# Side-chain changes in a nanobody against a HigA antidote protein

A surface that mixes exposed hydrophobic side chains with charges of both signs poses a double problem: a binder has to cover the nonpolar atoms while leaving each charge with water or a partner. The site studied here, formed by helices and loops of a HigA family addiction module antidote protein from an unclassified Methylobacterium, was of this kind. All structures and binding effects below were computed by a model, and none was measured in a laboratory.

Target sequence: MPIMSYRLQNPGHPGGYVLRNVIEPRDLTVMDAASLLDVPRQALFDFLNEKVPLTAELAFRIETVFGIEMETLMDMQTQFDIAEARKQFQPLRTELAAKARAPMPGSAQQPADIPMRTVVRRSSALA

Starting nanobody: QVQLQESGGGLVQAGGSLRLSCAASGNISDLEIVGWYRQAPGKERELVASITSTRKTDYADSVKGRFTISRDNAKNTVYLQMNSLKPEDTAVYYCAAISPSSDSTDYGSPEAYDYWGQGTQVTVSS

Residues are numbered sequentially along each chain, without an antibody scheme. In the starting model, D30 and E32 in the binder's CDR1 formed salt bridges with target K51 and R41, respectively. CDR2 lay against target L19, I23, D27, T29 and F45, while CDR3 reached target M31, R41, Q42 and F45. Each variant was built on and compared with the parent sequence, meaning the best design at that point. All changes were in the binder.

## CDR1 and CDR3 around target F45 and R41

The change S29→Y was predicted to be damaging. Binder S29 had only grazed target F45, N49 and K51, and with tyrosine there the model could not place the nanobody reliably. The ring may have been hard to accommodate at this edge of the site. The parent sequence was kept.

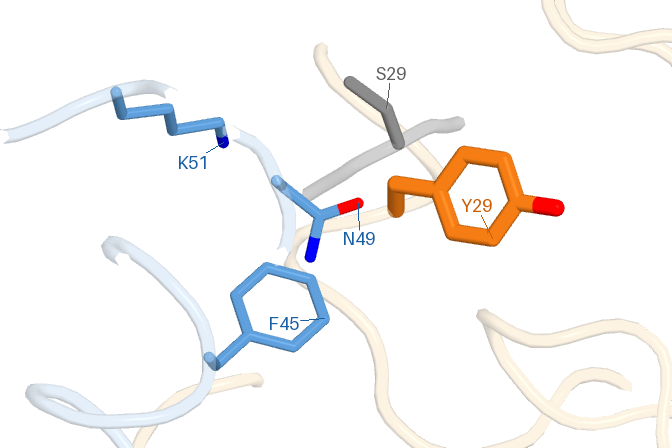
S29→Y laid onto the parent's pose near target F45, N49 and K51, with the old side chain in gray, the new one in orange and target residues in blue. Each close-up shows one of several predicted models, with close polar atoms joined by dashes; only those that persist from model to model count as bonds in the text.

The combination of E32→D, S99→P and Y107→F was predicted to be advantageous and became the parent sequence. Binder E32 had rested against target R41 and paired with its charge. The shorter aspartate kept the salt bridge but lay against target V30 and F45. Binder position 99 remained in marginal contact with target R41, whereas F107 lost the tyrosine's packing against target M31 and its hydrogen bond to R41. A closer fit in CDR1 or a stiffer CDR3 could have contributed, but no single change could be credited.

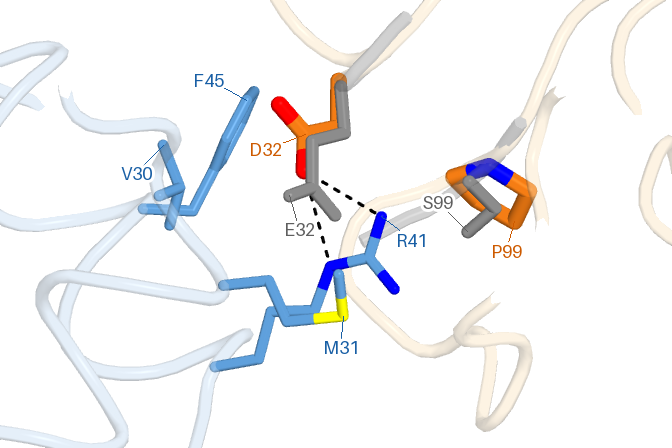
E32→D and S99→P, shown with target V30, M31, R41 and F45.

With S104→A, the nanobody was more likely to bind, by the model, and the change was carried forward. Serine and alanine both merely brushed target M31 and R41, but a salt bridge appeared elsewhere, between binder R55 and target E24. The benefit may therefore have been indirect, arising from a small shift in how the loops sat.

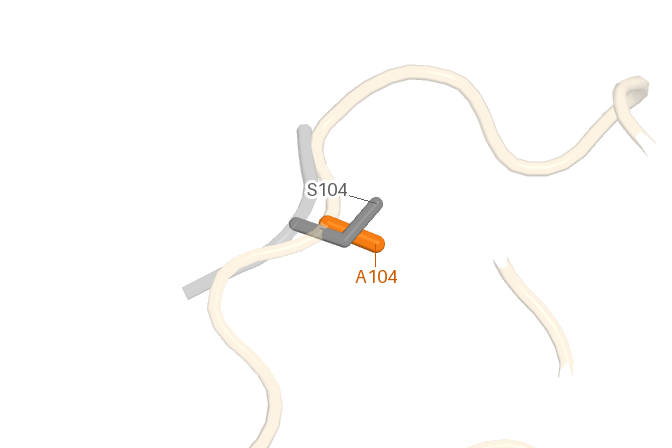
S104→A, with no target residue close enough to be drawn.

D32→G was predicted to destabilize the complex severely and was not retained. In the parent sequence, binder D32 still lay against target V30 and F45, although its salt bridge with R41 was no longer evident. The glycine variant had no dependable binding arrangement. Removing the side chain probably cost that packing, and may also have loosened CDR1.

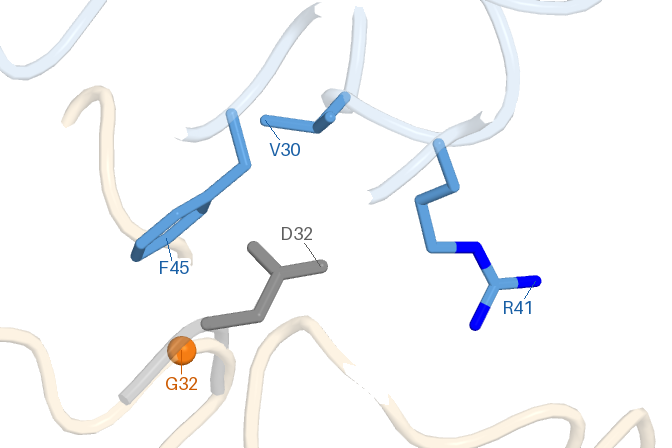
D32→G laid onto the parent's pose, with target V30, M31, R41 and F45.

## The patch around target L19 and I23

A variant carrying L31→Y, T54→R and A104→N was far less likely to bind, by the model, and was discarded. Binder T54 had nestled among target L19, I23, T29 and V30 while hydrogen bonding to the backbone of L28, whereas binder L31 and A104 had been peripheral. The variant could not be positioned with confidence. A long, charged arginine would plausibly fit poorly into that largely nonpolar patch, although the other changes may have shared the blame.

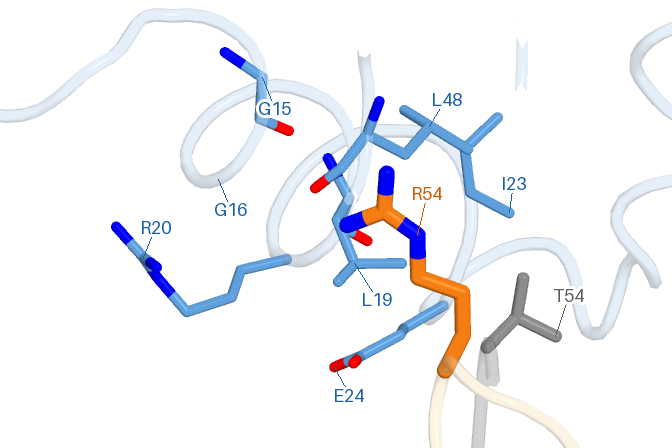
T54→R laid onto the parent's pose, among target residues including L19, R20, I23, E24 and L48.

## Along CDR3

G108→S was predicted to be tolerated, with no clear gain or loss, so the parent sequence stayed as it was. Neither residue made lasting contact with the target, which suggested that the added hydroxyl had little to act on.

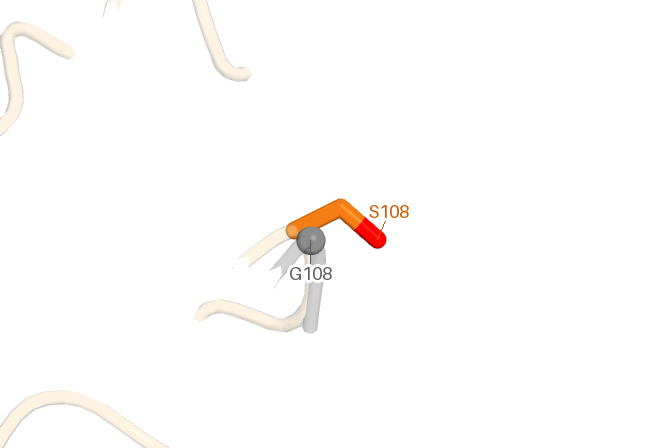
G108→S, with no target residue within drawing range.

P100→S was expected to hurt binding greatly, and proline was retained. Its ring had rested against target Q42 and F45, and with serine the model found no trustworthy pose. Proline offers a nonpolar face to an aromatic neighbor and also restricts the backbone, so a flexible, polar replacement may have removed both advantages.

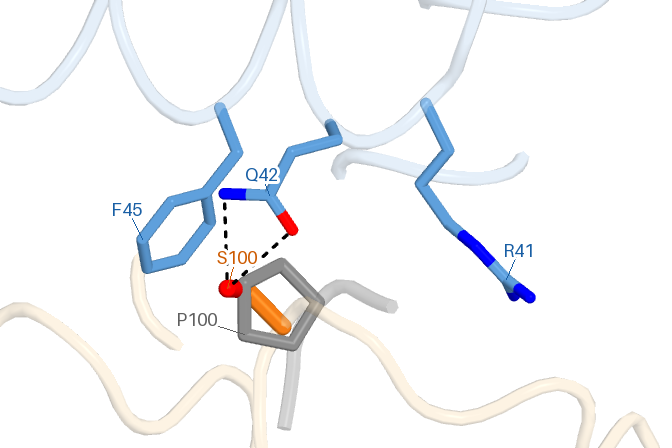
P100→S beside target R41, Q42 and F45.

For S102→Q, the predicted effect was severely damaging, and the change was dropped. Binder S102 had made a backbone hydrogen bond to target R41, while the glutamine variant could not be placed reliably. Glutamine has the same backbone groups, so that contact alone did not explain the result. The longer side chain may have crowded the loop's approach to the target.

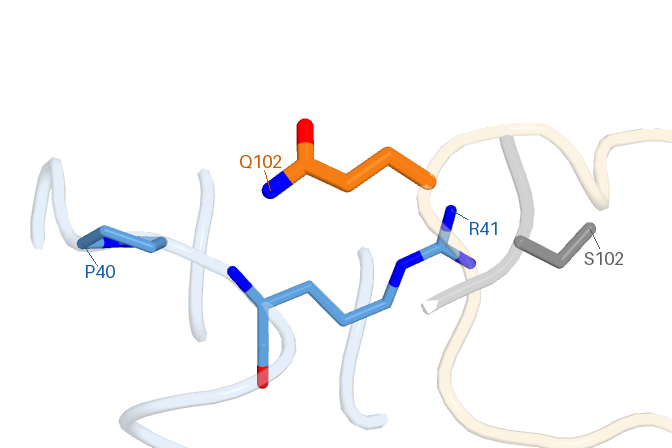
S102→Q beside target P40 and R41.

A104→V made the nanobody less likely to bind, by the model, and alanine stayed. Where alanine had only skimmed target M31 and R41, valine formed a backbone hydrogen bond to that arginine, but binder D32 lost its packing against target V30. Together with the earlier serine comparison, this suggested that the position suited a small nonpolar side chain, perhaps through its influence on loop shape.

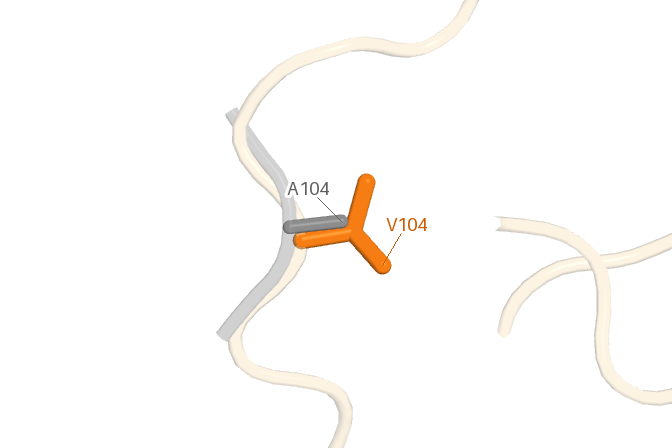
A104→V, with no target residue near enough to appear.

## CDR2 and CDR1 around target T29 and V30

S53→T was predicted to destabilize the complex and was not adopted. Binder S53 had lain against target F45. Threonine kept that contact, reached target V30 and hydrogen bonded to N49, while binder K56 gained packing against target T29. However, binder D32 lost its contact with target V30. The added methyl group may have competed for the same space, at a cost that the new contacts did not repay.

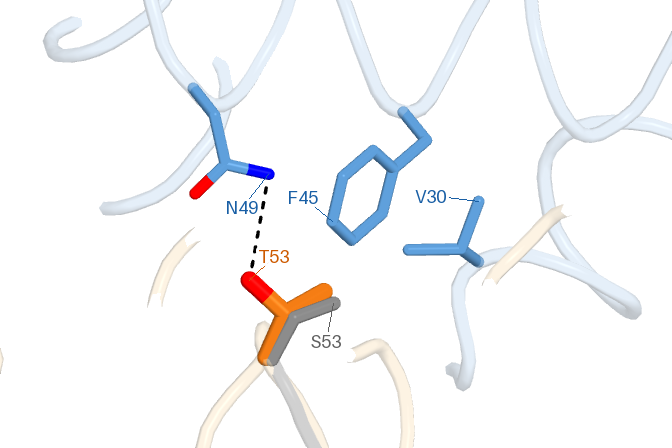
S53→T with target V30, F45 and N49.

The charge reversal D32→K was expected to hurt badly, leaving the parent sequence unchanged. Aspartate had fitted against target V30 and F45, whereas lysine yielded no credible pose. Repulsion from target R41 and the greater length of lysine were both plausible causes. Along with the glycine result, this pointed to a preference for a short acidic residue.

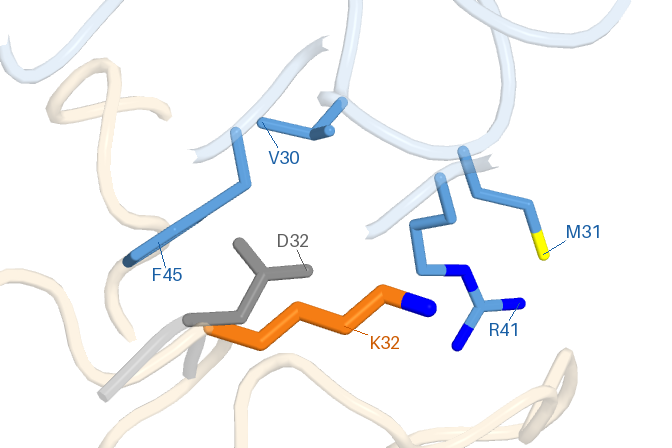
D32→K laid onto the parent's pose, with target V30, M31, R41 and F45.

T52→S was predicted to stabilize the complex substantially, and this variant became the parent sequence. Both residues made only glancing contact with target T29, and the differences appeared farther along CDR2. Binder R55 now packed against target E24, and binder K56 lay against target T29 and formed a salt bridge with the target's own D32. Removing a methyl group may have let the loop settle so that these basic side chains better met the acidic rim.

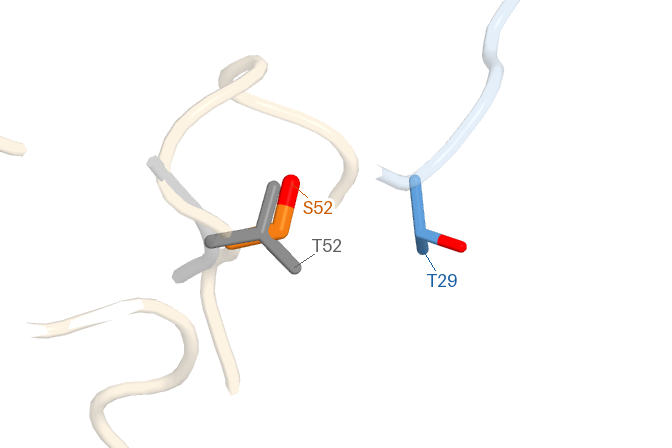
T52→S beside target T29.

## Across the loops, from target L19 to N49

Together, S29→W, T54→F and T105→A were predicted to be highly damaging, and none was kept. In the parent sequence, binder S29 skirted target F45 and N49, binder T54 occupied the nonpolar patch, and binder T105 leaned on target M31. The variant had no reliable pose. Although hydrophobic, phenylalanine is much larger than threonine and lacks a hydroxyl for the backbone of target L28. That was one possible cause, inseparable from the bulk of tryptophan or the shortening at position 105.

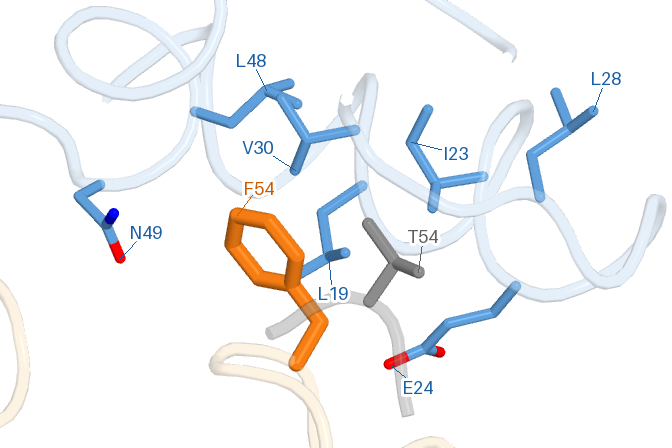
T54→F among target residues including L19, I23, L28, V30 and L48.

With S29→Y, S52→Y and S53→V, the nanobody was much less likely to bind, by the model, and the parent sequence stood. Binder Y29 packed against target N49 and made a backbone hydrogen bond to it, binder Y52 met target T29, and binder V53 stayed on target F45. Elsewhere, binder D32 and F107 gained contacts with target R41, as did binder T54 with target L28, but the salt bridge from binder K56 to target D32 disappeared. The contacts did not readily explain so large a decline, though bulkier residues may have disturbed the seating of CDR2.

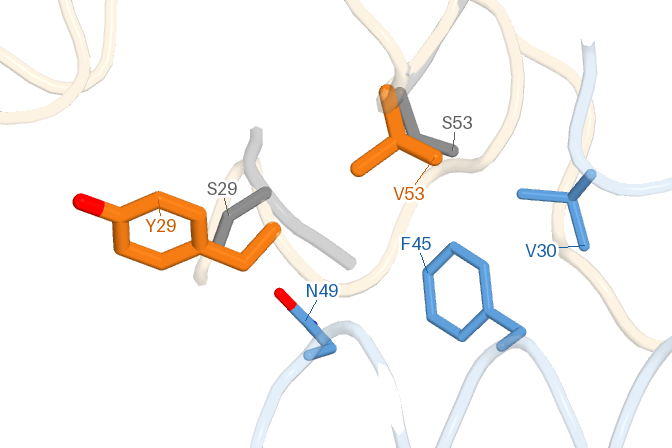
S53→V and S29→Y with target V30, F45 and N49.

## CDR1 and CDR3 around target M31

The set D32→E, S102→N and F107→Y was expected to hurt considerably and was set aside. Binder E32 lay against target V30 and R41, paired with the arginine's charge and hydrogen bonded to the backbone of target M31. Binder N102 kept the backbone hydrogen bond to target R41, and binder Y107 covered target T29 and M31, as phenylalanine did by this stage. However, binder positions 32 and 53 both lost their packing against target F45. Uncovering that ring may have outweighed the polar gains, although the responsible change was not isolated.

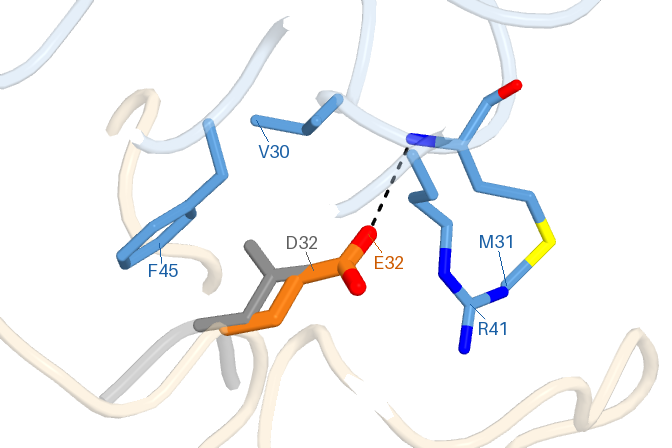
D32→E with target V30, M31, R41 and F45.

Combining L31→I, T105→M and F107→L was predicted to destabilize the complex strongly, and the variant was not carried forward. Binder position 31 remained at the fringe of target F45. Methionine did not maintain the threonine's contact with target M31, while binder L107 kept target M31 but no longer reached T29. The salt bridge between binder K56 and target D32 was also lost. Thinner coverage of this region was a plausible cause, but the separate contributions remained unknown.

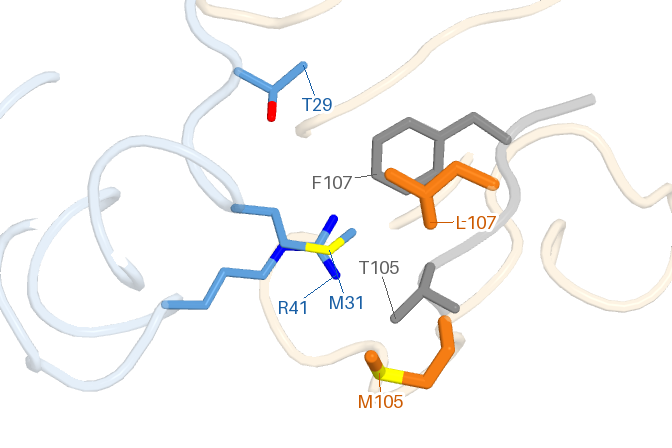
F107→L and T105→M with target T29, M31 and R41.

## The whole interface

The best design carried E32→D, T52→S, S99→P, S104→A and Y107→F. By the model, it was far more likely to bind than the starting nanobody, and its interface was predicted with confidence.

Final sequence: QVQLQESGGGLVQAGGSLRLSCAASGNISDLDIVGWYRQAPGKERELVASISSTRKTDYADSVKGRFTISRDNAKNTVYLQMNSLKPEDTAVYYCAAIPPSSDATDFGSPEAYDYWGQGTQVTVSS

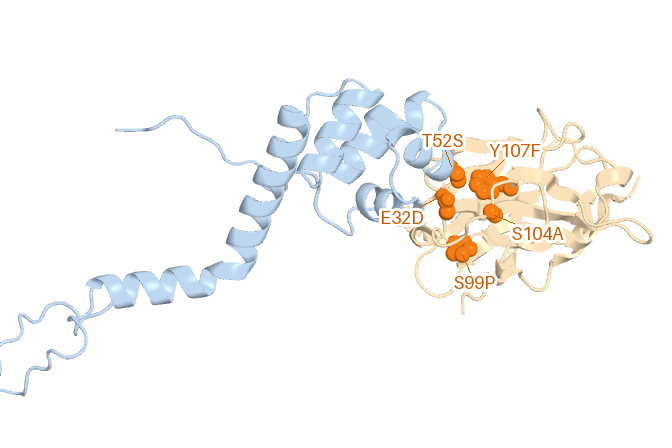
The final complex, with the target in pale blue, the binder in pale orange and side chains that differ from the start as orange spheres.

The predictions favored compact side chains over the target's hydrophobic center. Binder D32, S53 and P100 surrounded target F45, supplying a short acid, a small polar residue and a rigid ring. Binder T54 combined packing around target L19 and I23 with a hydrogen bond to the backbone of L28. In CDR3, threonine at 105 and an aromatic ring at 107 covered target M31, while the small residues S101, S102 and A104 made backbone hydrogen bonds to target Q42 or R41. Complementary charges lined the rim, where binder D30, R55 and K56 paired with target K51, E24 and D32, respectively.

The predictions also favored serine over threonine at binder positions 52 and 53, and alanine over serine or valine at 104. They disfavored tyrosine at 29, glycine or lysine at 32, serine at 100 and glutamine at 102. Large residues at 54 also appeared unfavorable, though they were tested only in combinations. Overall, the model preferred small residues that preserved the packing on target V30 and F45 to larger ones that added contacts.